The target is a bacterial uracil-DNA glycosylase-like domain-containing protein.

Target sequence: MPAASLTSLVAQVRQCQLCQHALPHGVNPVIQIDPLARILIAGQAPGLAVHKSGIPFDDKSGDRLRDWLGIDKDTLYDPKQIAILPMGFCYPGKGKNGDLAPMKMCAQTWRQPLLNHLTDVKLTLLIGKYAQDYHLPNRQQTLTETVKDWRNLPSGIIALPHPSPRNNIWLAKNPWFAEDLLPVIKSTVQNILHA

Starting nanobody, numbered sequentially along its chain: QVQLQESGGGLVQAGGSLRLSCAASGNTISGYGVGWYRQAPGKEREFVAGIVGDETNYADSVKGRFTISRDNAKNTVYLQMNSLKPEDTAVYYCAAKSLTSGSDYWGQGTQVTVSS

The predicted pose of the binder on its target:
Amino acid sequence: MPAASLTSLVAQVRQCQLCQHALPHGVNPVIQIDPLARILIAGQAPGLAVHKSGIPFDDKSGDRLRDWLGIDKDTLYDPKQIAILPMGFCYPGKGKNGDLAPMKMCAQTWRQPLLNHLTDVKLTLLIGKYAQDYHLPNRQQTLTETVKDWRNLPSGIIALPHPSPRNNIWLAKNPWFAEDLLPVIKSTVQNILHA
Amino acid sequence: QVQLQESGGGLVQAGGSLRLSCAASGNTISGYGVGWYRQAPGKEREFVAGIVGDETNYADSVKGRFTISRDNAKNTVYLQMNSLKPEDTAVYYCAAKSLTSGSDYWGQGTQVTVSS
Repeated sequence: MPAASLTSLVAQVRQCQLCQHALPHGVNPVIQIDPLARILIAGQAPGLAVHKSGIPFDDKSGDRLRDWLGIDKDTLYDPKQIAILPMGFCYPGKGKNGDLAPMKMCAQTWRQPLLNHLTDVKLTLLIGKYAQDYHLPNRQQTLTETVKDWRNLPSGIIALPHPSPRNNIWLAKNPWFAEDLLPVIKSTVQNILHA
Repeated sequence: QVQLQESGGGLVQAGGSLRLSCAASGNTISGYGVGWYRQAPGKEREFVAGIVGDETNYADSVKGRFTISRDNAKNTVYLQMNSLKPEDTAVYYCAAKSLTSGSDYWGQGTQVTVSS
């Protein structure tokens, strides 16, 4: 009846090869999780650099994410503060206009058992459309509308665009994000991490 | 445990089409992630296409020409190969990985030869 320990579950995740025959670059599951985490980052999937290093957000997107949250690397990589669970744990490969979508089998297999161990999370950050689709299943709004509607999302949930440099045009077109939402995010993150 | 039998290979002129079949027995193919690989003489085996759940992926060299699909009623995974080129000549292998145990199974291969 009791679920497997998180340590055992993480070991199974790190040894996962379920998508091997659909991943041209092979498998390398990348996650960060501890039961004490107070913030959950629900990312999309590792990019190629992260696939090679095994370190979540060890790329330009991670630089921007840390800036958005007002945190440094030591804070981001403290699993007792921050869990990082992308929708797909493995790099899906490159498509025409960026990385391919995360493999749906990954979340279907692992996500709920892992989430069951995160009982102390006060803030969940939904990065990009795939995390938003999973965690906001009744959403009818576009990504932009969802991010802009942050005051009306469920308590403890904030939606974000992907922090990739590929989104620079979106950021330029949506100045309210930096002016109105980022200060709220930084204050919320600081309050949680210093509580 | 699953057994895989490839079929549908043969000789075809460049620009032609073939459909490969990977028929599974001993278990339901829907419980597996399935891939097609190919190996030309003197070369390493390379990934061609794969299907896990409802998600598909393709090697760059075959995107837009090849389509992988699964028919659960026939317990078979297909590779539709269109606009074939001489460089597609290889032995094509089907592989299946159990989504429950992680065990990996391979077929014996089927020859595809594309003449110029």

All structures and changes in binding described here are computed by a model, not measured.

Step 1. What does G35->E/V52->Y/K97->Q, one mutation in each CDR, do to the starting nanobody?

Result: The variant is predicted to bind far worse. Originally, binder V52 rests against target C19, A22 and M105, binder K97 hydrogen-bonds to target Q20, and binder G35 grazes target H21. The variant cannot be placed reliably, so crowding at 35 or 52 is only a possible cause. The starting design remains the parent sequence, the best so far.

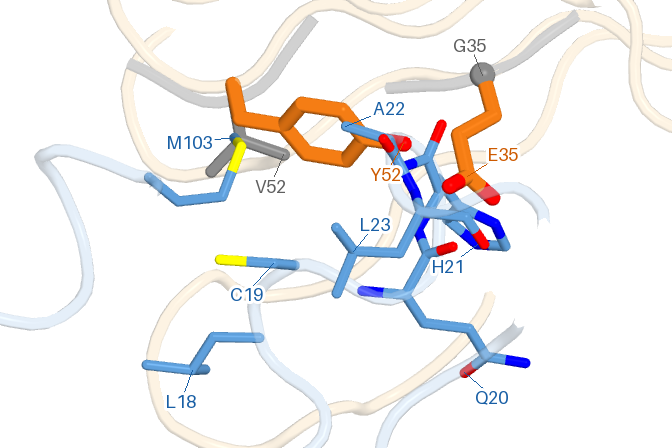
V52->Y and G35->E are overlaid on the parent's pose near target C19, H21 and A22, with old side chains gray, new ones orange and target residues blue. Throughout, dashed lines are the polar contacts of just the one model drawn; some don't hold up in repeat predictions, and the text doesn't count them.

Step 2. How does G31->L in CDR1 fare on its own?

Result: It is predicted to be tolerated, with essentially no change. Neither glycine nor leucine holds a steady contact here, which suggests that the added hydrophobic surface has nothing to bury against. Elsewhere, binder V52 reaches target M103, and target L18 trades binder L99 for K97. The mutation is not kept.

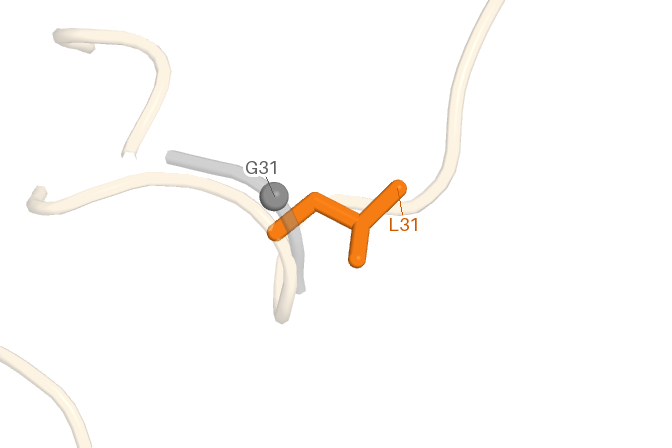
G31->L is shown with no target residue close enough to draw.

Step 3. What follows from G33->Y/I51->N/N57->F, in CDR1 and CDR2?

Result: The predicted effect is strongly negative. In the parent sequence, N57 hydrogen-bonds to the backbone of target A22 and P92, while binder G33 and I51 lie at the edge of target H21. Phenylalanine's side chain cannot make those bonds, but with no dependable pose the blame cannot be divided.

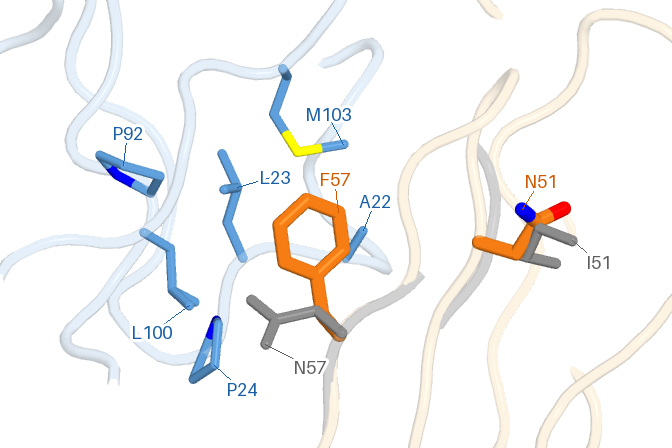
N57->F and I51->N are overlaid on the parent's pose beside target A22, P24 and P92.

Step 4. Do the small side chains of G35->S/V52->A/G53->A make a difference?

Result: This variant comes out far behind in the prediction, and its position on the target is uncertain. Alanine at 52 offers less surface to target C19, A22 and M105. The two binder glycines, which skim target H21 and M105, may also provide clearance or backbone flexibility.

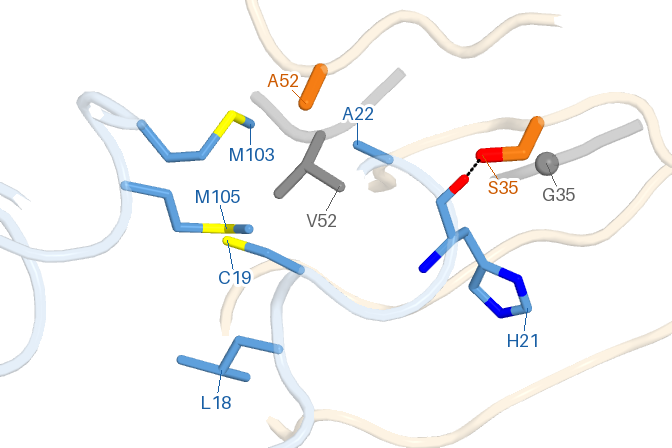
V52->A and G35->S appear with target C19, H21, A22 and M105.

Step 5. What happens to CDR2 with I51->L/V52->N?

Result: The variant is a much poorer predicted binder. Binder I51 only brushes target H21 and A22, whereas binder V52 occupies a largely nonpolar patch. Burying a polar amide there could be costly, although no reliable complex emerges to separate the two mutations.

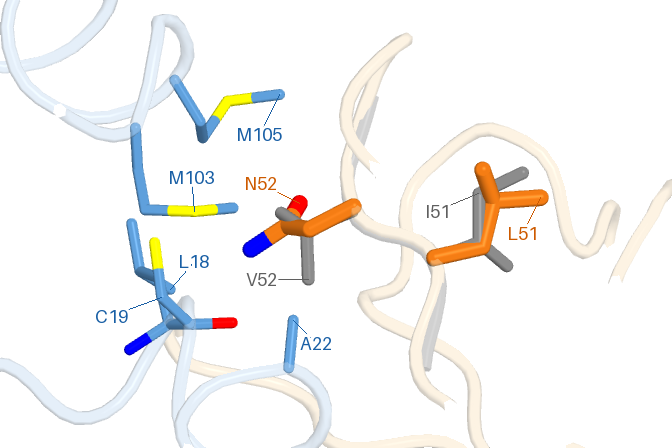
V52->N and I51->L are overlaid on the parent's pose near target C19, A22 and M105.

Step 6. How does the binder respond to two acidic residues, G33->E/N57->D?

Result: The pair is predicted to be severely damaging and leaves no trustworthy pose. Aspartate resembles asparagine in shape, but its charged side chain cannot donate hydrogen bonds. That may break the links to the backbone of target A22 and P92, and glutamate near target H21 may add its own penalty.

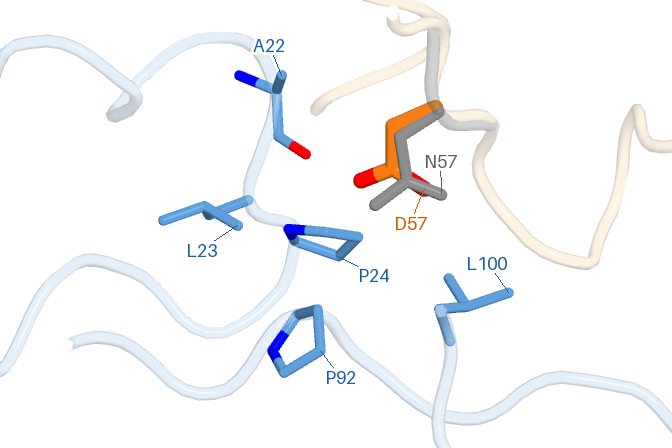
N57->D is overlaid on the parent's pose beside target A22, P24 and P92.

Step 7. What is the effect of G50->L/K97->Y, spanning CDR2 and CDR3?

Result: Predicted binding is far worse. Binder G50 lies just beside target H21 and A22, where leucine may not fit. Binder K97 runs along target Q17 and Q20, a path a rigid ring may not follow. No clear pose confirms either idea, and the starting design is still the parent sequence.

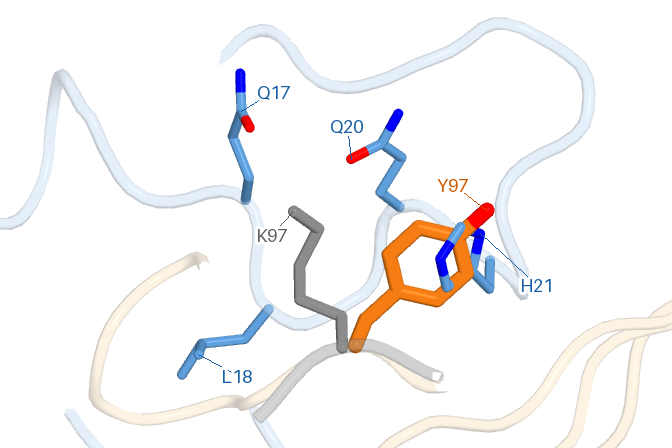
K97->Y is overlaid on the parent's pose near target Q17, L18, Q20 and H21.

Step 8. What does N57->R in CDR2 do alone?

Result: It is predicted to be advantageous. Asparagine contacts target P24 and bonds to the backbone of target A22 and P92. Arginine keeps the P24 contact and P92 bond, exchanges the A22 bond for one to the backbone of target A101, and lies against target A22, L100 and M103. Its long aliphatic stem and hydrogen-bond-donating tip appear to suit this mix of nonpolar side chains and exposed backbone. N57->R enters the parent sequence.

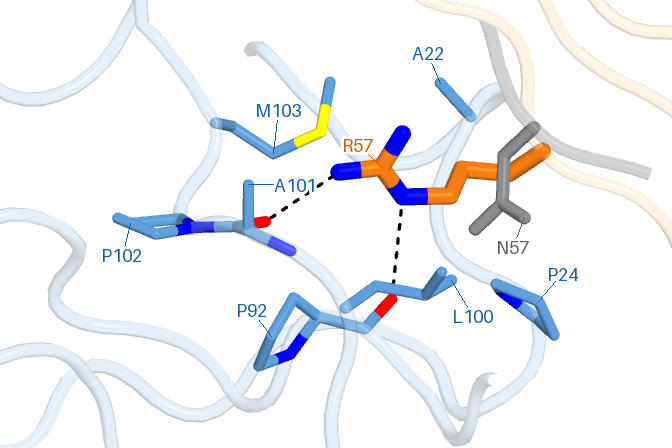
N57->R is shown among target A22, P24, P92, L100, A101 and M103.

Step 9. How does I51->L/V52->I/R57->N compare with the new parent sequence?

Result: It comes out far behind in the prediction. Binder L51 stays as peripheral as isoleucine, and binder I52 keeps target A22 and M105 while exchanging M103 for C19. Asparagine at 57 bonds to the backbone of target A22 but loses target P92, L100, A101 and M103. That shorter reach probably contributes, though it is not isolated here.

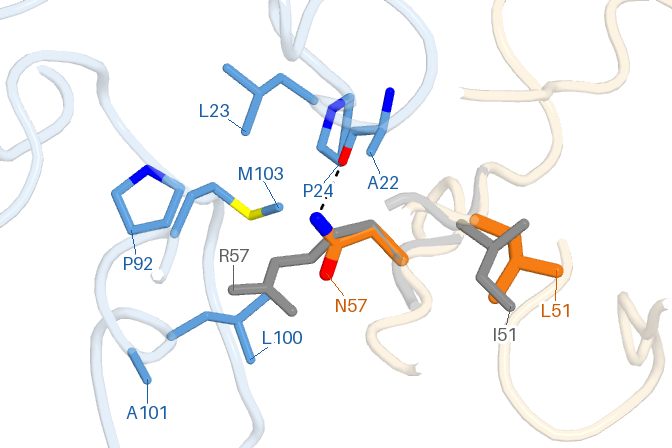
R57->N and I51->L appear with target A22, P24, P92 and A101.

Step 10. What comes of E55->F/Y58->R, both in CDR2?

Result: The predicted effect is strongly negative. Phenylalanine still meets target M103 and K104 but lacks glutamate's hydrogen bond to the K104 backbone. It also removes a negative charge beside that lysine, which may matter. Binder position 58 only grazes target P24 before and after, though its mutation could disturb the nanobody itself. Neither is kept.

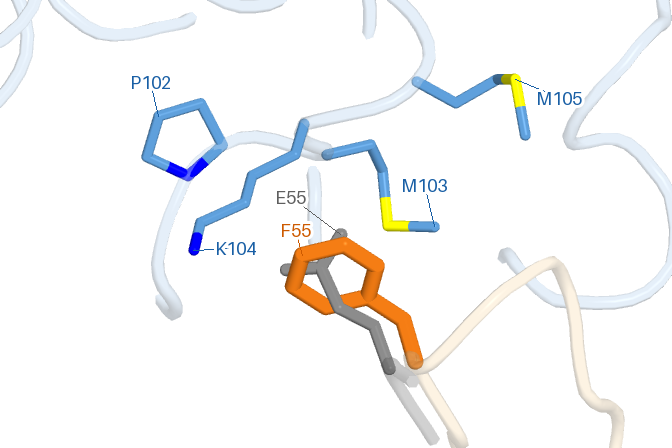
E55->F is shown beside target P102, M103, K104 and M105.

Step 11. Where does V52->L/R57->K/A96->P leave the design?

Result: It is a much poorer predicted binder, with no convincing placement on the target. Lysine keeps the charge at 57 but may not bridge the backbone of target P92 and A101 as arginine does. Proline at 96, near target H21, could distort the base of CDR3. The part played by leucine at 52 cannot be separated, and the parent sequence stands.

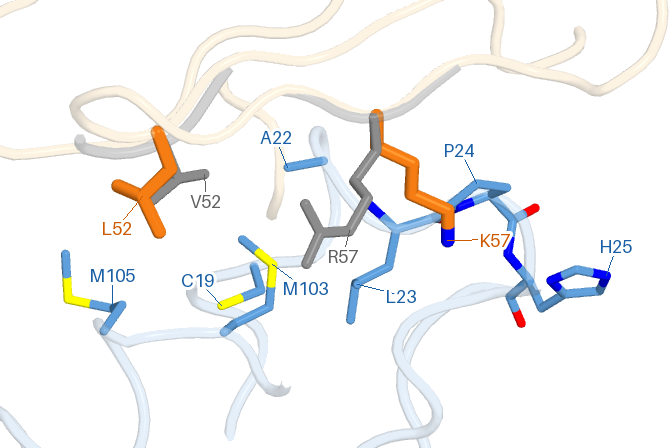
R57->K and V52->L are overlaid on the parent's pose near target A22, P24, M103 and M105.

Step 12. What about V52->L/G102->T, in CDR2 and CDR3?

Result: This variant is predicted to bind better. Binder L52 keeps target M103 and M105 and reaches L18 in place of A22, while binder T102 loses glycine's faint contact with target L18. Elsewhere, binder G35 gains a backbone-to-backbone hydrogen bond with target H21, and binder L99 meets target T109 and W110, although binder K97 loses its bond to target Q20. Leucine plausibly fills the nonpolar patch better, but neither mutation is tested alone. Both join the parent sequence.

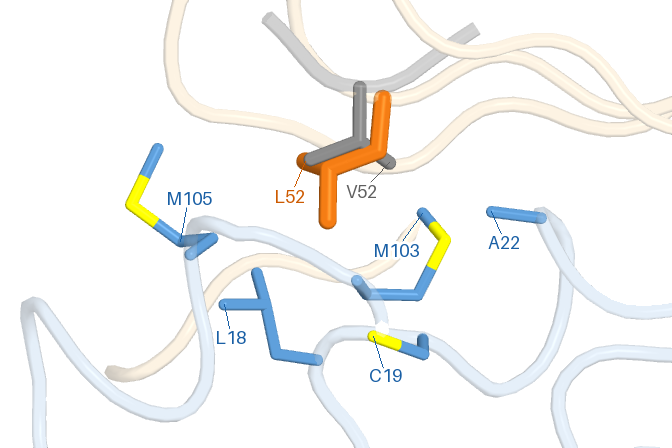
V52->L is shown with target L18, C19, A22, M103 and M105.

Step 13. How does CDR3 take K97->R/S101->T/T102->G?

Result: The variant comes out ahead in the prediction. Lysine at 97 contacts target Q17 and H21, whereas arginine lies against target Q17 and L18 and hydrogen-bonds to the Q17 backbone. Binder position 101 has no steady contact either way, and the restored G102 brushes target L18. Binder L52 shifts from target L18 to C19 and A22, and binder G35 loses its bond to target H21. Arginine's new bond is a plausible source of the gain, but the credit belongs to the set, which is carried into the parent sequence.

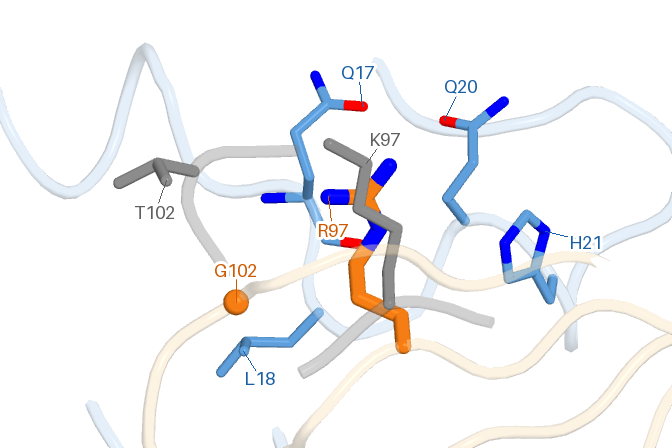
K97->R and T102->G appear with target Q17, L18, Q20 and H21.

Step 14. What does V34->N/L99->G/D104->E change, across CDR1 and CDR3?

Result: It is predicted to be damaging. Glycine at 99 gives up leucine's contact with target M105, and the longer glutamate at 104 loses aspartate's hydrogen bond to target H21. Binder position 34 stays marginal, while binder R97 loses its bond to target Q17. New contacts from binder Y32 and G33 around target L18 apparently do not compensate, and the variant is dropped.

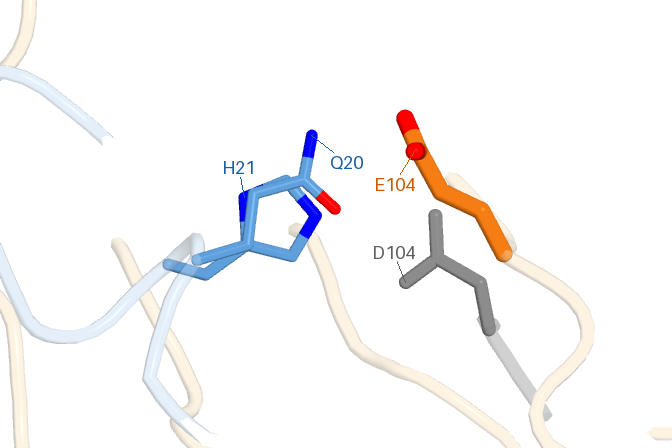
D104->E is shown next to target Q20 and H21.

Step 15. How do two tyrosines in CDR3, R97->Y/D104->Y, perform?

Result: The design is predicted to bind far worse. The mutations replace the side chains that hydrogen-bond to target Q17 and H21, and bulky rings may be unable to reproduce that geometry. Without a reliable pose their own contacts are unknown. The parent sequence is unchanged.

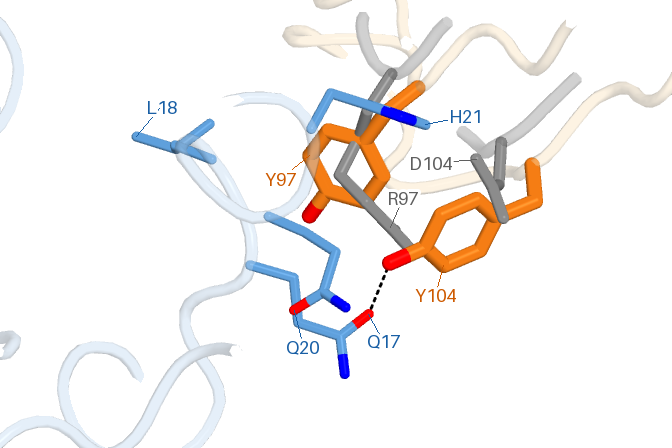
R97->Y and D104->Y are overlaid on the parent's pose near target Q17, L18, Q20 and H21.

Step 16. What does R57->N do by itself in this parent sequence?

Result: The predicted effect is negative. Asparagine still touches target P24 and bonds to the backbone of target A22 and P92, but no longer reaches target L100 or A101. Together with step 8, this isolates a predicted preference for arginine in two backgrounds, probably owing to its reach. Binder R57 stays.

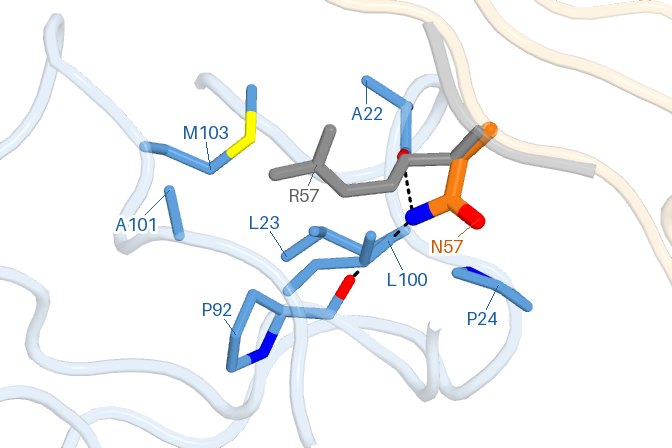
R57->N is shown among target A22, P24, P92, L100 and A101.

The best design overall comes from step 13 and differs from the start by V52->L/N57->R/K97->R/S101->T. It is predicted to bind far better than the starting nanobody, and its interface is modelled with confidence.

Final sequence: QVQLQESGGGLVQAGGSLRLSCAASGNTISGYGVGWYRQAPGKEREFVAGILGDETRYADSVKGRFTISRDNAKNTVYLQMNSLKPEDTAVYYCAARSLTTGSDYWGQGTQVTVSS

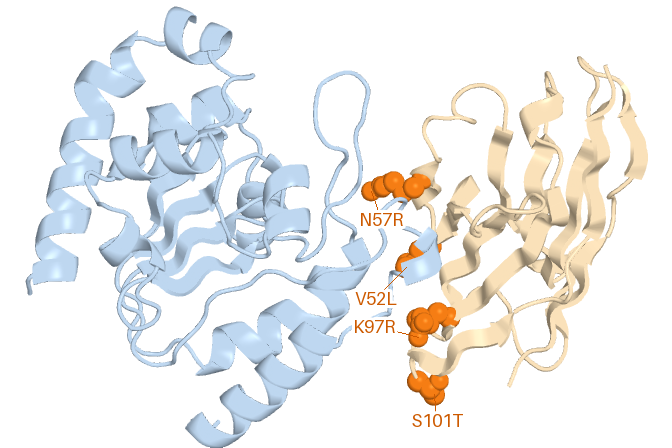
The final complex shows the target in pale blue and the binder in pale orange, with side chains that differ from the start as orange spheres.

Against this target, the predictions most clearly favor arginine at binder position 57, where it lies along target A22, P24 and L100 and bonds to the backbone of P92 and A101. Evidence from combined mutations also favors leucine at 52, against target C19, A22, M103 and M105, and arginine at 97, against target Q17 and L18. With the same caution, it supports keeping binder E55 for the target K104 backbone, binder L99 for target M105, and the short acid of binder D104 for target H21.

The framework carries part of the modelled interface too, although these positions are never varied. Aromatic binder residues Y37 and W106 join CDR3 residue A95 around target H21, binder F47 covers target A22 to P24, and binder K63 bonds to the backbone of target K94.

The predictions disfavor combinations that replace the binder glycines at 33, 35, 50 or 53, put a tiny, polar or aromatic residue at 52, or place rings at the hydrogen-bonding positions 55, 57, 97 and 104. Overall, they favor leaving room around target H21, covering the methionine patch with aliphatic side chains, and reaching the target's exposed backbone with long hydrogen-bond donors.